# Designing a minibinder against SdhE

A tryptophan on a helix is the landmark of this site on the FAD assembly factor SdhE from Oceanospirillales. Around it lie leucines, methionines, a phenylalanine, several charged side chains and short stretches of loop.

The target sequence: MGIEEEVKRLQWQSRRGMWELDLMLVPFVRDCFQGLDKEDRQRYEQLLECEDQDLFVWLMQRDLPEEPEYRVILEKIIAYAEHGDLSNFKSL

The starting design, an 87-residue minibinder: GGELLAAVLAFLRNPSRESLERVLRALVEEVARDYGMDEREIERQLRRDERAVIDALRRGDREGQRRRLEDMARHAVRIVEEYERRQ

Predicted complex (target, then binder):
Amino acid sequence: MGIEEEVKRLQWQSRRGMWELDLMLVPFVRDCFQGLDKEDRQRYEQLLECEDQDLFVWLMQRDLPEEPEYRVILEKIIAYAEHGDLSNFKSL
Amino acid sequence: GGELLAAVLAFLRNPSRESLERVLRALVEEVARDYGMDEREIERQLRRDERAVIDALRRGDREGQRRRLEDMARHAVRIVEEYERRQ
């Protein structure tokens, strides 16, 4: 599977239908995913296998995952979201 | 620019009048700066949305707080889209 097809699959998987998650995940996969190194791309893919409630508490910074690999990629998602603007809401 | 989503996330983490004011300020400033709209007009159009979030805060209605904030953000998008259409 080529990177472009993988990105489209992950874009679909990143849209959870939950406003709080979509605001952070959708722009991240659109703008940042292809610039990630191989390890971080794998970390993101693994993160998306988690349930929405786990993603919610982690992305809202109410709890930390026990898994160090999740923490690495979550930090990048959260950092990118700090620069988010009105366009993040339009893309939903 | 770049303060709005941070402010929204801060509200969602710890809902309060203070974090709501941060969201409103970020929204108004971004729309005025990036789209050239009058700040007073943006504030006027969002006043009912702001009141709805405050009412949900007073009631301790966590789902309502989230939904009313989402309504406000979507309304802000519509305000900008309407403004751009008229330019």
């Amino acid at each position: 599977m080529g990177i472009e097809e993988e990105v489209k699959r992950l874009q679909w998987q990143s849209r959870r239908g939950m406003w709080e998650l979509d605001l952070m995940l959708v722009p991240f996969v659109r703008d940042c995913f292809q610039g990630l190194d191989k390890e971080d791309r794998q970390r993101y893919e693994q993160l998306l296998e988690c349930e929405d409630q786990d993603l919610f508490v982690w992305l809202m910074q109410r709890d930390l995952p026990e898994e160090p690999e999740y923490r690495v990629i979550l930090e990048k998602i959260i950092a990118y979201a700090e620069h988010g603007d009105l366009s993040n809401f339009k893309s939903l | 620019g770049g303060e709005l989503l941070a402010a929204v996330l801060a509200f969602l983490r710890n809902p309060s009048r203070e974090s709501l004011e941060r969201v409103l300020r970020a929204l108004v400033e971004e729309v005025a700066r990036d789209y050239g709209m009058d700040e007073r007009e943006i504030e006027r159009q969002l006043r009912r949305d702001e009141r709805a979030v405050i009412d949900a805060l007073r009631r301790g209605d966590r789902e309502g707080q989230r939904r009313r904030l989402e309504d406000m953000a979507r309304h802000a998008v519509r305000i900008v889209e309407e403004y751009e259409r008229r330019q």

Every statement about binding here traces back to a prediction, with structures and outcomes alike computed rather than measured.

In the starting model, the binder's helix 1 lays L4, L5, V8, L9 and L12 across a target surface that includes W19, L23, M24, M60, L86 and F89. Helix 4 brings L69, E70 and A73 against target W19, sets V77 and V80 against target L86, and pairs R66 with target E20 in a salt bridge. Helix 2 contributes E30 and Y35. Each variant replaces residues in the binder, and is built from and compared with the best design so far.

## V8Y/R13E

According to the prediction, the V8Y/R13E variant binds far worse than the starting design. On helix 1, V8 originally rests against target W19 and F89, while R13 hydrogen-bonds to the backbone of target M60. The variant cannot be placed reliably, so its contacts are unknown. Tyrosine may crowd the aromatic rings, and glutamate cannot donate a hydrogen bond as arginine does, but the two effects cannot be separated.

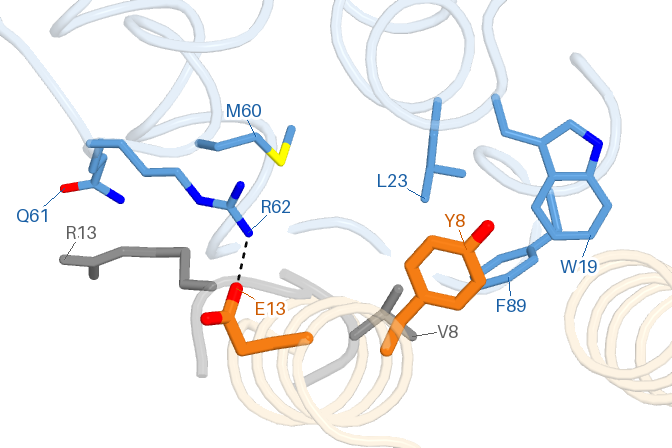
V8Y/R13E beside target W19, L23, M60, Q61, R62 and F89, with old side chains gray, new ones orange and target residues blue. The close-ups each come from a single predicted structure, whose polar contacts are dashed; only those that persist from model to model count as bonds in the text.

## L4Y/V77L

For L4Y/V77L, the predicted strength of binding shrinks sharply. Position 4 on helix 1 still meets target D85, L86 and F89, and position 77 on helix 4 still meets target L86, F89 and K90. Elsewhere, binder L27 gains target L86, but binder V8, L12 and V80 lose target F89, E20 and L86, respectively. One or both larger side chains may push their neighbours out of position.

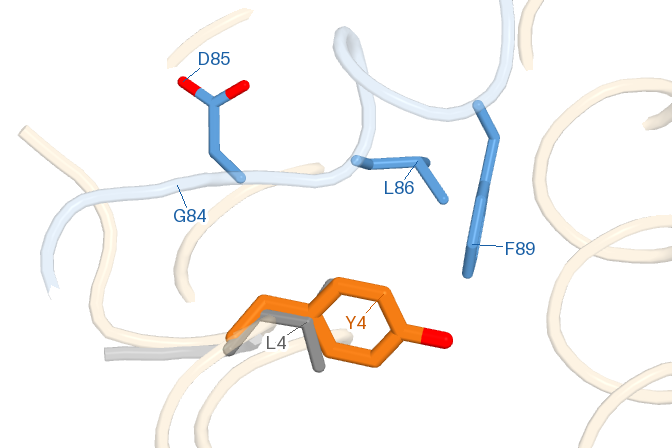
L4Y with target G84, D85, L86 and F89.

## E30M

Here's the takeaway for E30M: modelled binding deteriorates badly. On helix 2, E30 lies against target D85 and L86 and hydrogen-bonds to the L86 backbone. Methionine keeps the packing and removes a negative charge close to D85, but gives up the hydrogen bond. Binder L4 also loses target D85, and binder V77 loses target F89. Here the bond appears to be worth more than relief from the repulsion.

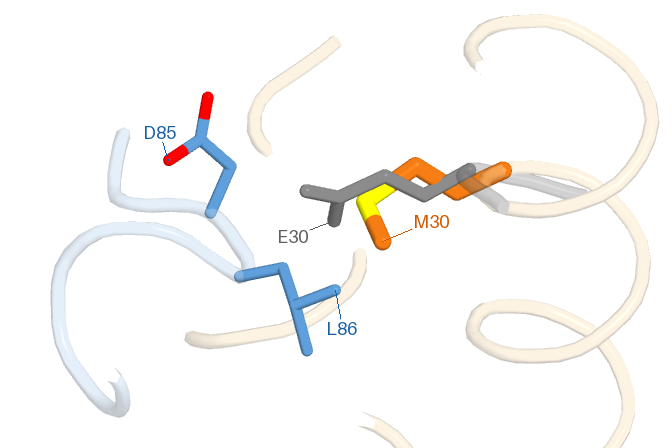
E30M with target D85 and L86.

## G2N/L5F

The G2N/L5F variant is predicted to bind far worse than the starting design. In the binder's opening loop, G2 only grazes the target, whereas asparagine hydrogen-bonds to the backbone of target G84. On helix 1, phenylalanine keeps L5's contacts with target L23, A81, G84 and N88 and adds D85 and F89.

However, the backbone hydrogen bond between binder position 5 and target G84 disappears, as do the links from binder L4, Y35 and V80 to target D85, K90 and L86, respectively. The ring may be too bulky, though the asparagine could also be responsible.

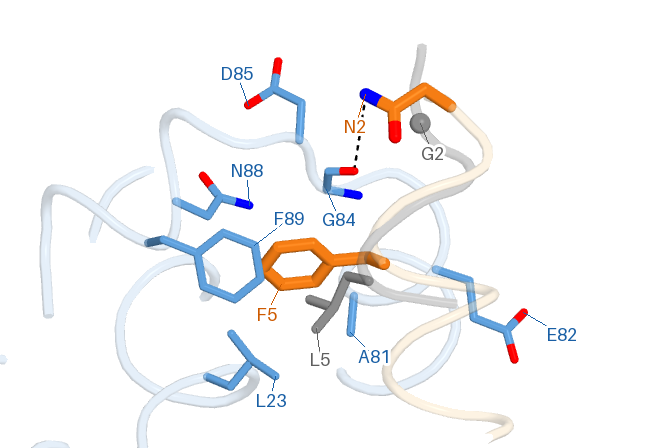
G2N/L5F with target L23, A81, E82, G84, D85, N88 and F89.

## L27M/V77A

With L27M/V77A, computed binding strength drops steeply. L27 on helix 2 brushes target L86, and methionine finds no lasting contact. On helix 4, alanine retains V77's contacts with target L86 and K90 but no longer reaches F89. Binder L12 loses target E20, and binder Y35 loses its hydrogen bond to target K90. Thinner hydrophobic packing is a plausible cause, although neither replacement is tested alone.

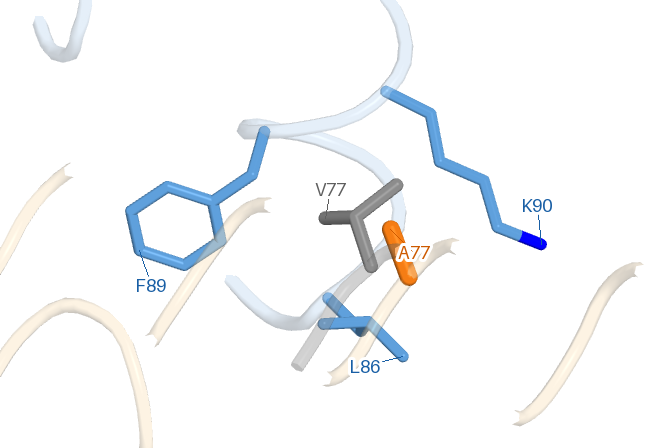
V77A with target L86, F89 and K90.

## L5V/E70K

The takeaway for L5V/E70K is that predicted binding improves. Valine on helix 1 keeps leucine's partners and adds target D85 and F89, as phenylalanine does, but it also preserves the backbone hydrogen bond with target G84. On helix 4, lysine lies against target W19 just as glutamate does. Binder R13 gains a hydrogen bond to the backbone of target L59, while binder L12 loses target E20.

The smaller valine may let helix 1 settle more snugly, but this pair alone cannot assign the credit. Both replacements carry forward into the new best design so far.

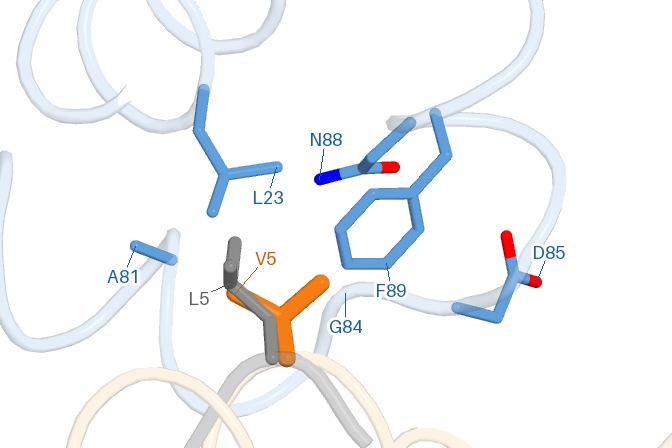
L5V with target L23, A81, G84, D85, N88 and F89.

## V8F/E30G

According to the prediction, V8F/E30G binds about as well as the best design so far, and it is not adopted. Phenylalanine at binder position 8 keeps target F89 but loses W19. Glycine gives up E30's packing and hydrogen bond, while binder L12 regains target E20. The contacts do not explain why these losses cost so little. One replacement may offset the other, so E30's hydrogen bond cannot be called indispensable.

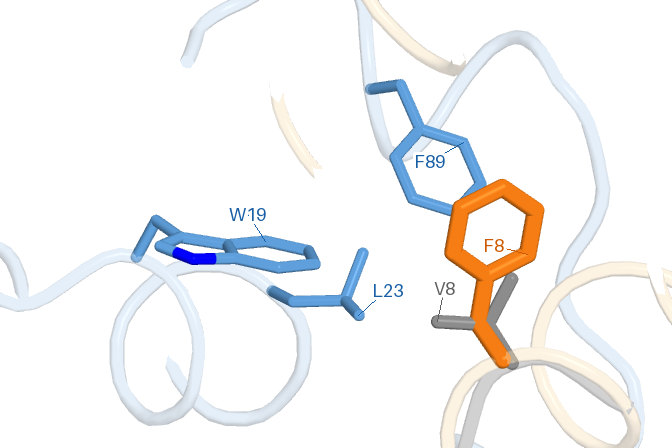
V8F with target W19, L23 and F89.

## L9D/L27V

For L9D/L27V, the expected strength of binding falls a long way. Beforehand, L9 on helix 1 sits against target M24, and L27 on helix 2 skims target L86. Afterwards, no dependable arrangement of the complex emerges. Pressing a charged aspartate against methionine would strip away water without supplying a partner, which makes L9D the likelier cause, though L27V may contribute.

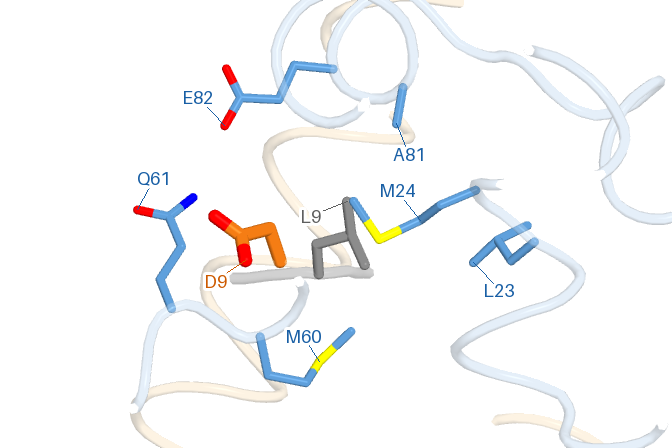
L9D, overlaid on the earlier design's pose, with target L23, M24, M60, Q61, A81 and E82.

## E3G

Here's the takeaway for E3G: computed binding holds roughly steady. At the start of helix 1, E3 makes only glancing contact with target G84, and glycine is similarly marginal beside target E82 and G84. The side chain seems to contribute little, and the best design so far keeps E3.

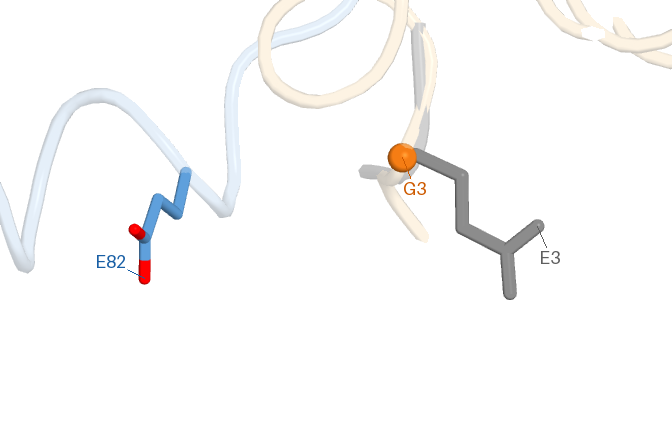
E3G with target E82.

## E30V

The prediction has E30V binding worse than the best design so far. Valine on helix 2 hardly reaches target L86, losing glutamate's packing against D85 and L86 and its hydrogen bond to the L86 backbone. Both single hydrophobic replacements at this position thus fare poorly, suggesting that the bond is useful. Its loss is tolerated only when glycine arrives together with V8F.

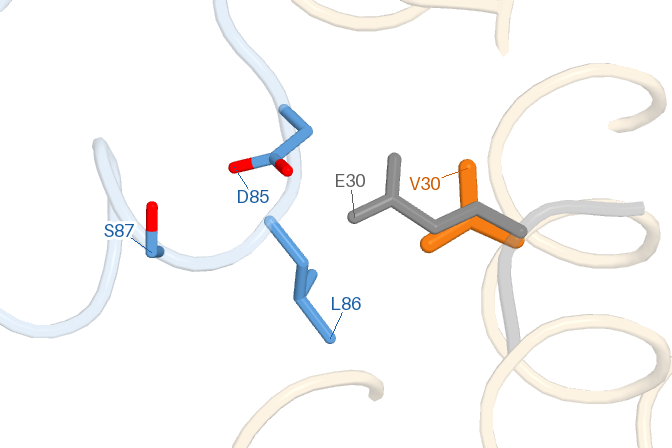
E30V with target D85, L86 and S87.

## A73D

For A73D, modelled binding strength shrinks drastically. In the best design so far, A73 on helix 4 rests against target F89. With aspartate, the binder has no trustworthy placement. The likely problem is a carboxylate facing an aromatic surface that offers nothing to balance its charge.

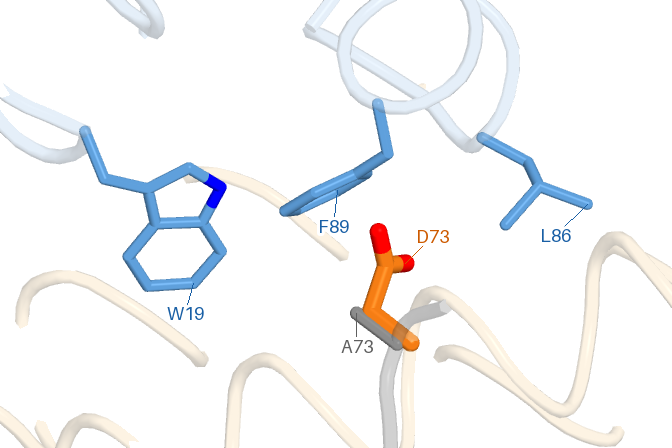
A73D, overlaid on the earlier design's pose, with target W19, L86 and F89.

## E3Q

The message from E3Q is that predicted binding stays about level. Glutamine, like glutamate, only brushes target G84. Together with E3G, this suggests that neither charge nor length matters much at this spot on helix 1. The replacement is not kept.

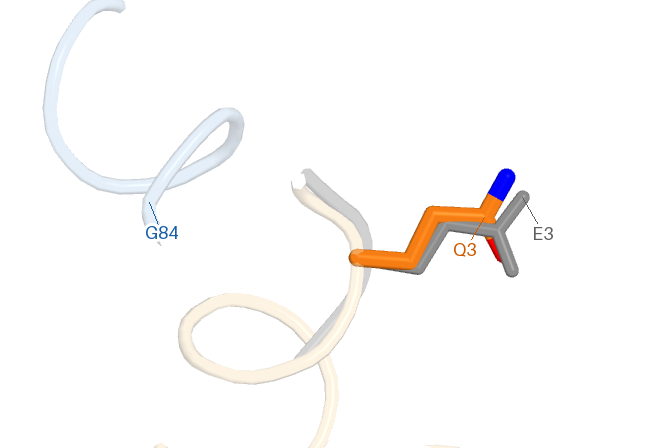
E3Q with target G84.

## A73S

The A73S variant is expected to bind much like the best design so far, which keeps its alanine. Serine preserves the contact from helix 4 to target F89. A small neutral hydroxyl is apparently acceptable here, so aspartate's penalty probably reflects its charge or shape more than polarity alone.

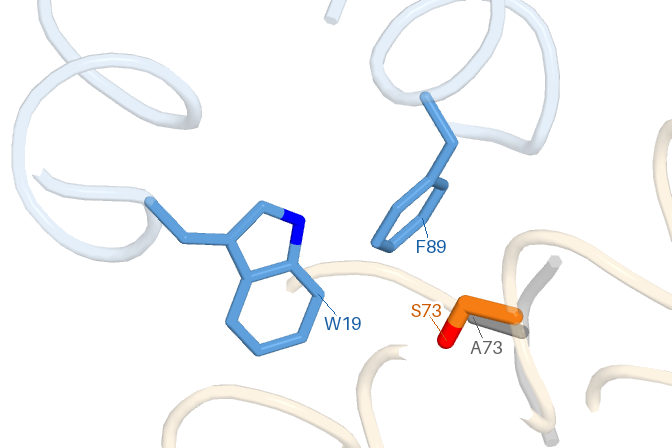
A73S with target W19 and F89.

## A76T

For A76T, the computed strength of binding persists with little change. A76 on helix 4 is only just in reach of target L86, while the larger threonine packs against it. This added contact, perhaps too peripheral to matter, brings no clear benefit, and alanine stays.

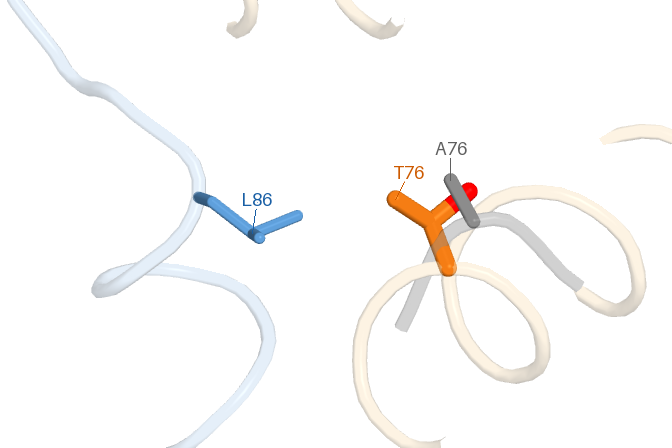
A76T with target L86.

## K70Q

Here's the takeaway for K70Q: modelled binding holds about steady, and lysine is retained. Glutamine on helix 4 lies against target W19, as lysine and glutamate do. All three have methylene groups that can rest on the ring, which may matter more than the charge at the tip.

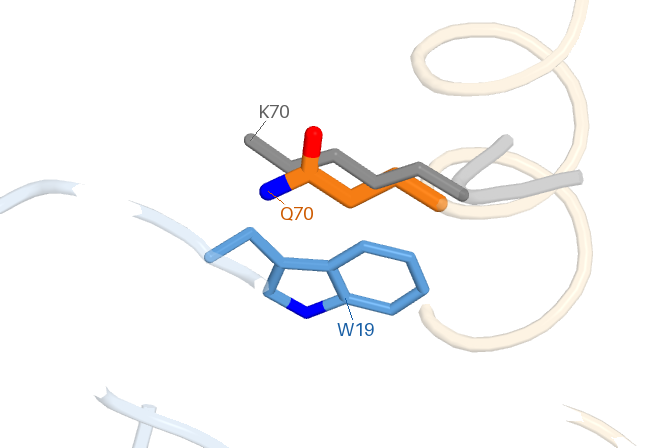
K70Q with target W19.

## Y35H/K70E

According to the prediction, Y35H/K70E binds much the same as the best design so far, and neither replacement carries forward. Histidine on helix 2 loses Y35's hydrogen bond to target K90. The restored E70 still meets target W19, while binder L12 and L69 pick up target E20 and W19, respectively. Unless the changes cancel, the tyrosine's bond is dispensable. Read alongside K70Q, this points to L5V as the likelier source of the earlier gain.

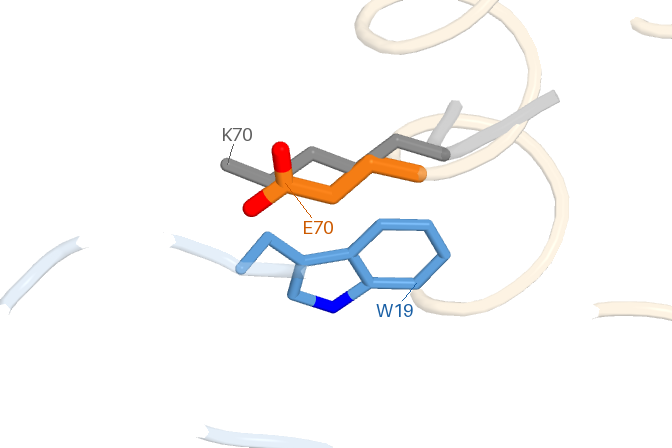
K70E with target W19.

## R62M

With R62M, predicted binding strength is essentially maintained. The binder's R62, on helix 4, lies near a target arginine that happens also to be numbered 62. Methionine removes this pairing of like charges but makes no stable contact itself, while binder L12 gains target M60. Water may already screen the repulsion. The binder keeps its arginine.

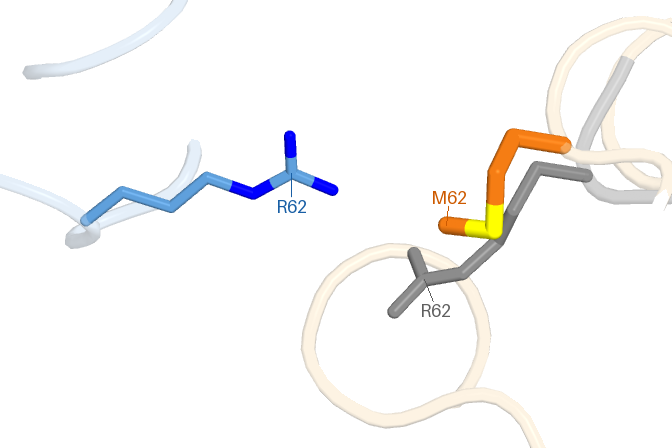
The binder's R62M with the target's R62.

## A73M

The takeaway for A73M is that computed binding improves. Where alanine meets only target F89, methionine reaches from helix 4 to both W19 and F89. Binder G2 also gains a backbone-to-backbone hydrogen bond with target H83, while the backbone of binder L12 loses its bond to target R62.

A long, flexible, nonpolar side chain plausibly fills space between the rings, which serine is too short to do and where aspartate would bury a charge. This replacement carries forward.

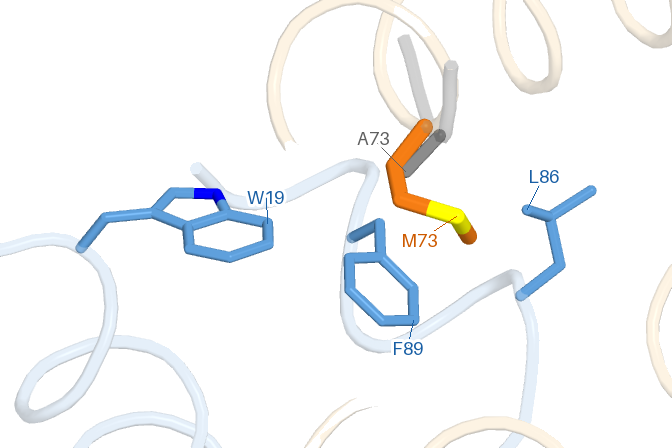
A73M with target W19, L86 and F89.

## The resulting design: L5V/E70K/A73M

The best design overall carries L5V/E70K/A73M. It is predicted to bind far better than the starting design, and its interface is modelled with confidence.

Its sequence: GGELVAAVLAFLRNPSRESLERVLRALVEEVARDYGMDEREIERQLRRDERAVIDALRRGDREGQRRRLKDMMRHAVRIVEEYERRQ

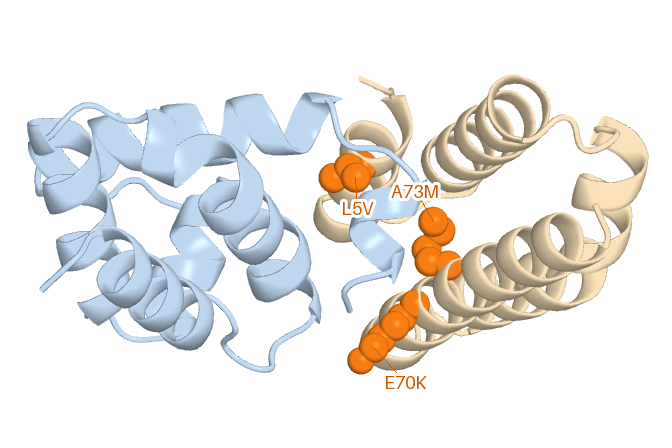
The whole final complex, with the target pale blue, the binder pale orange and the L5V/E70K/A73M side chains as orange spheres.

## What this target wants from a binder

The predictions favor hydrophobic cover over target W19, L86 and F89, supplied by binder L4, V8 and L12 on helix 1 and M73, V77 and V80 on helix 4, with L9 covering target M24. Methionine at binder position 73, spanning both aromatic rings, is the one gain traced to a single replacement. At position 5, they appear to favor a compact valine that preserves the backbone hydrogen bond with target G84.

Around this core, the favored design keeps hydrogen bonds from binder E30 and R13 to the backbones of target L86 and M60, respectively, and the untested salt bridge from binder R66 to target E20. Binder positions 3, 35, 62, 70 and 76 tolerate the alternatives tried.

The predictions argue against aspartate at binder position 73 and against methionine or valine at position 30. Less certainly, because the evidence comes from paired replacements, they also disfavor acidic residues at 9 and 13, large rings at 4 and 5, tyrosine at 8, and either enlarging or trimming V77.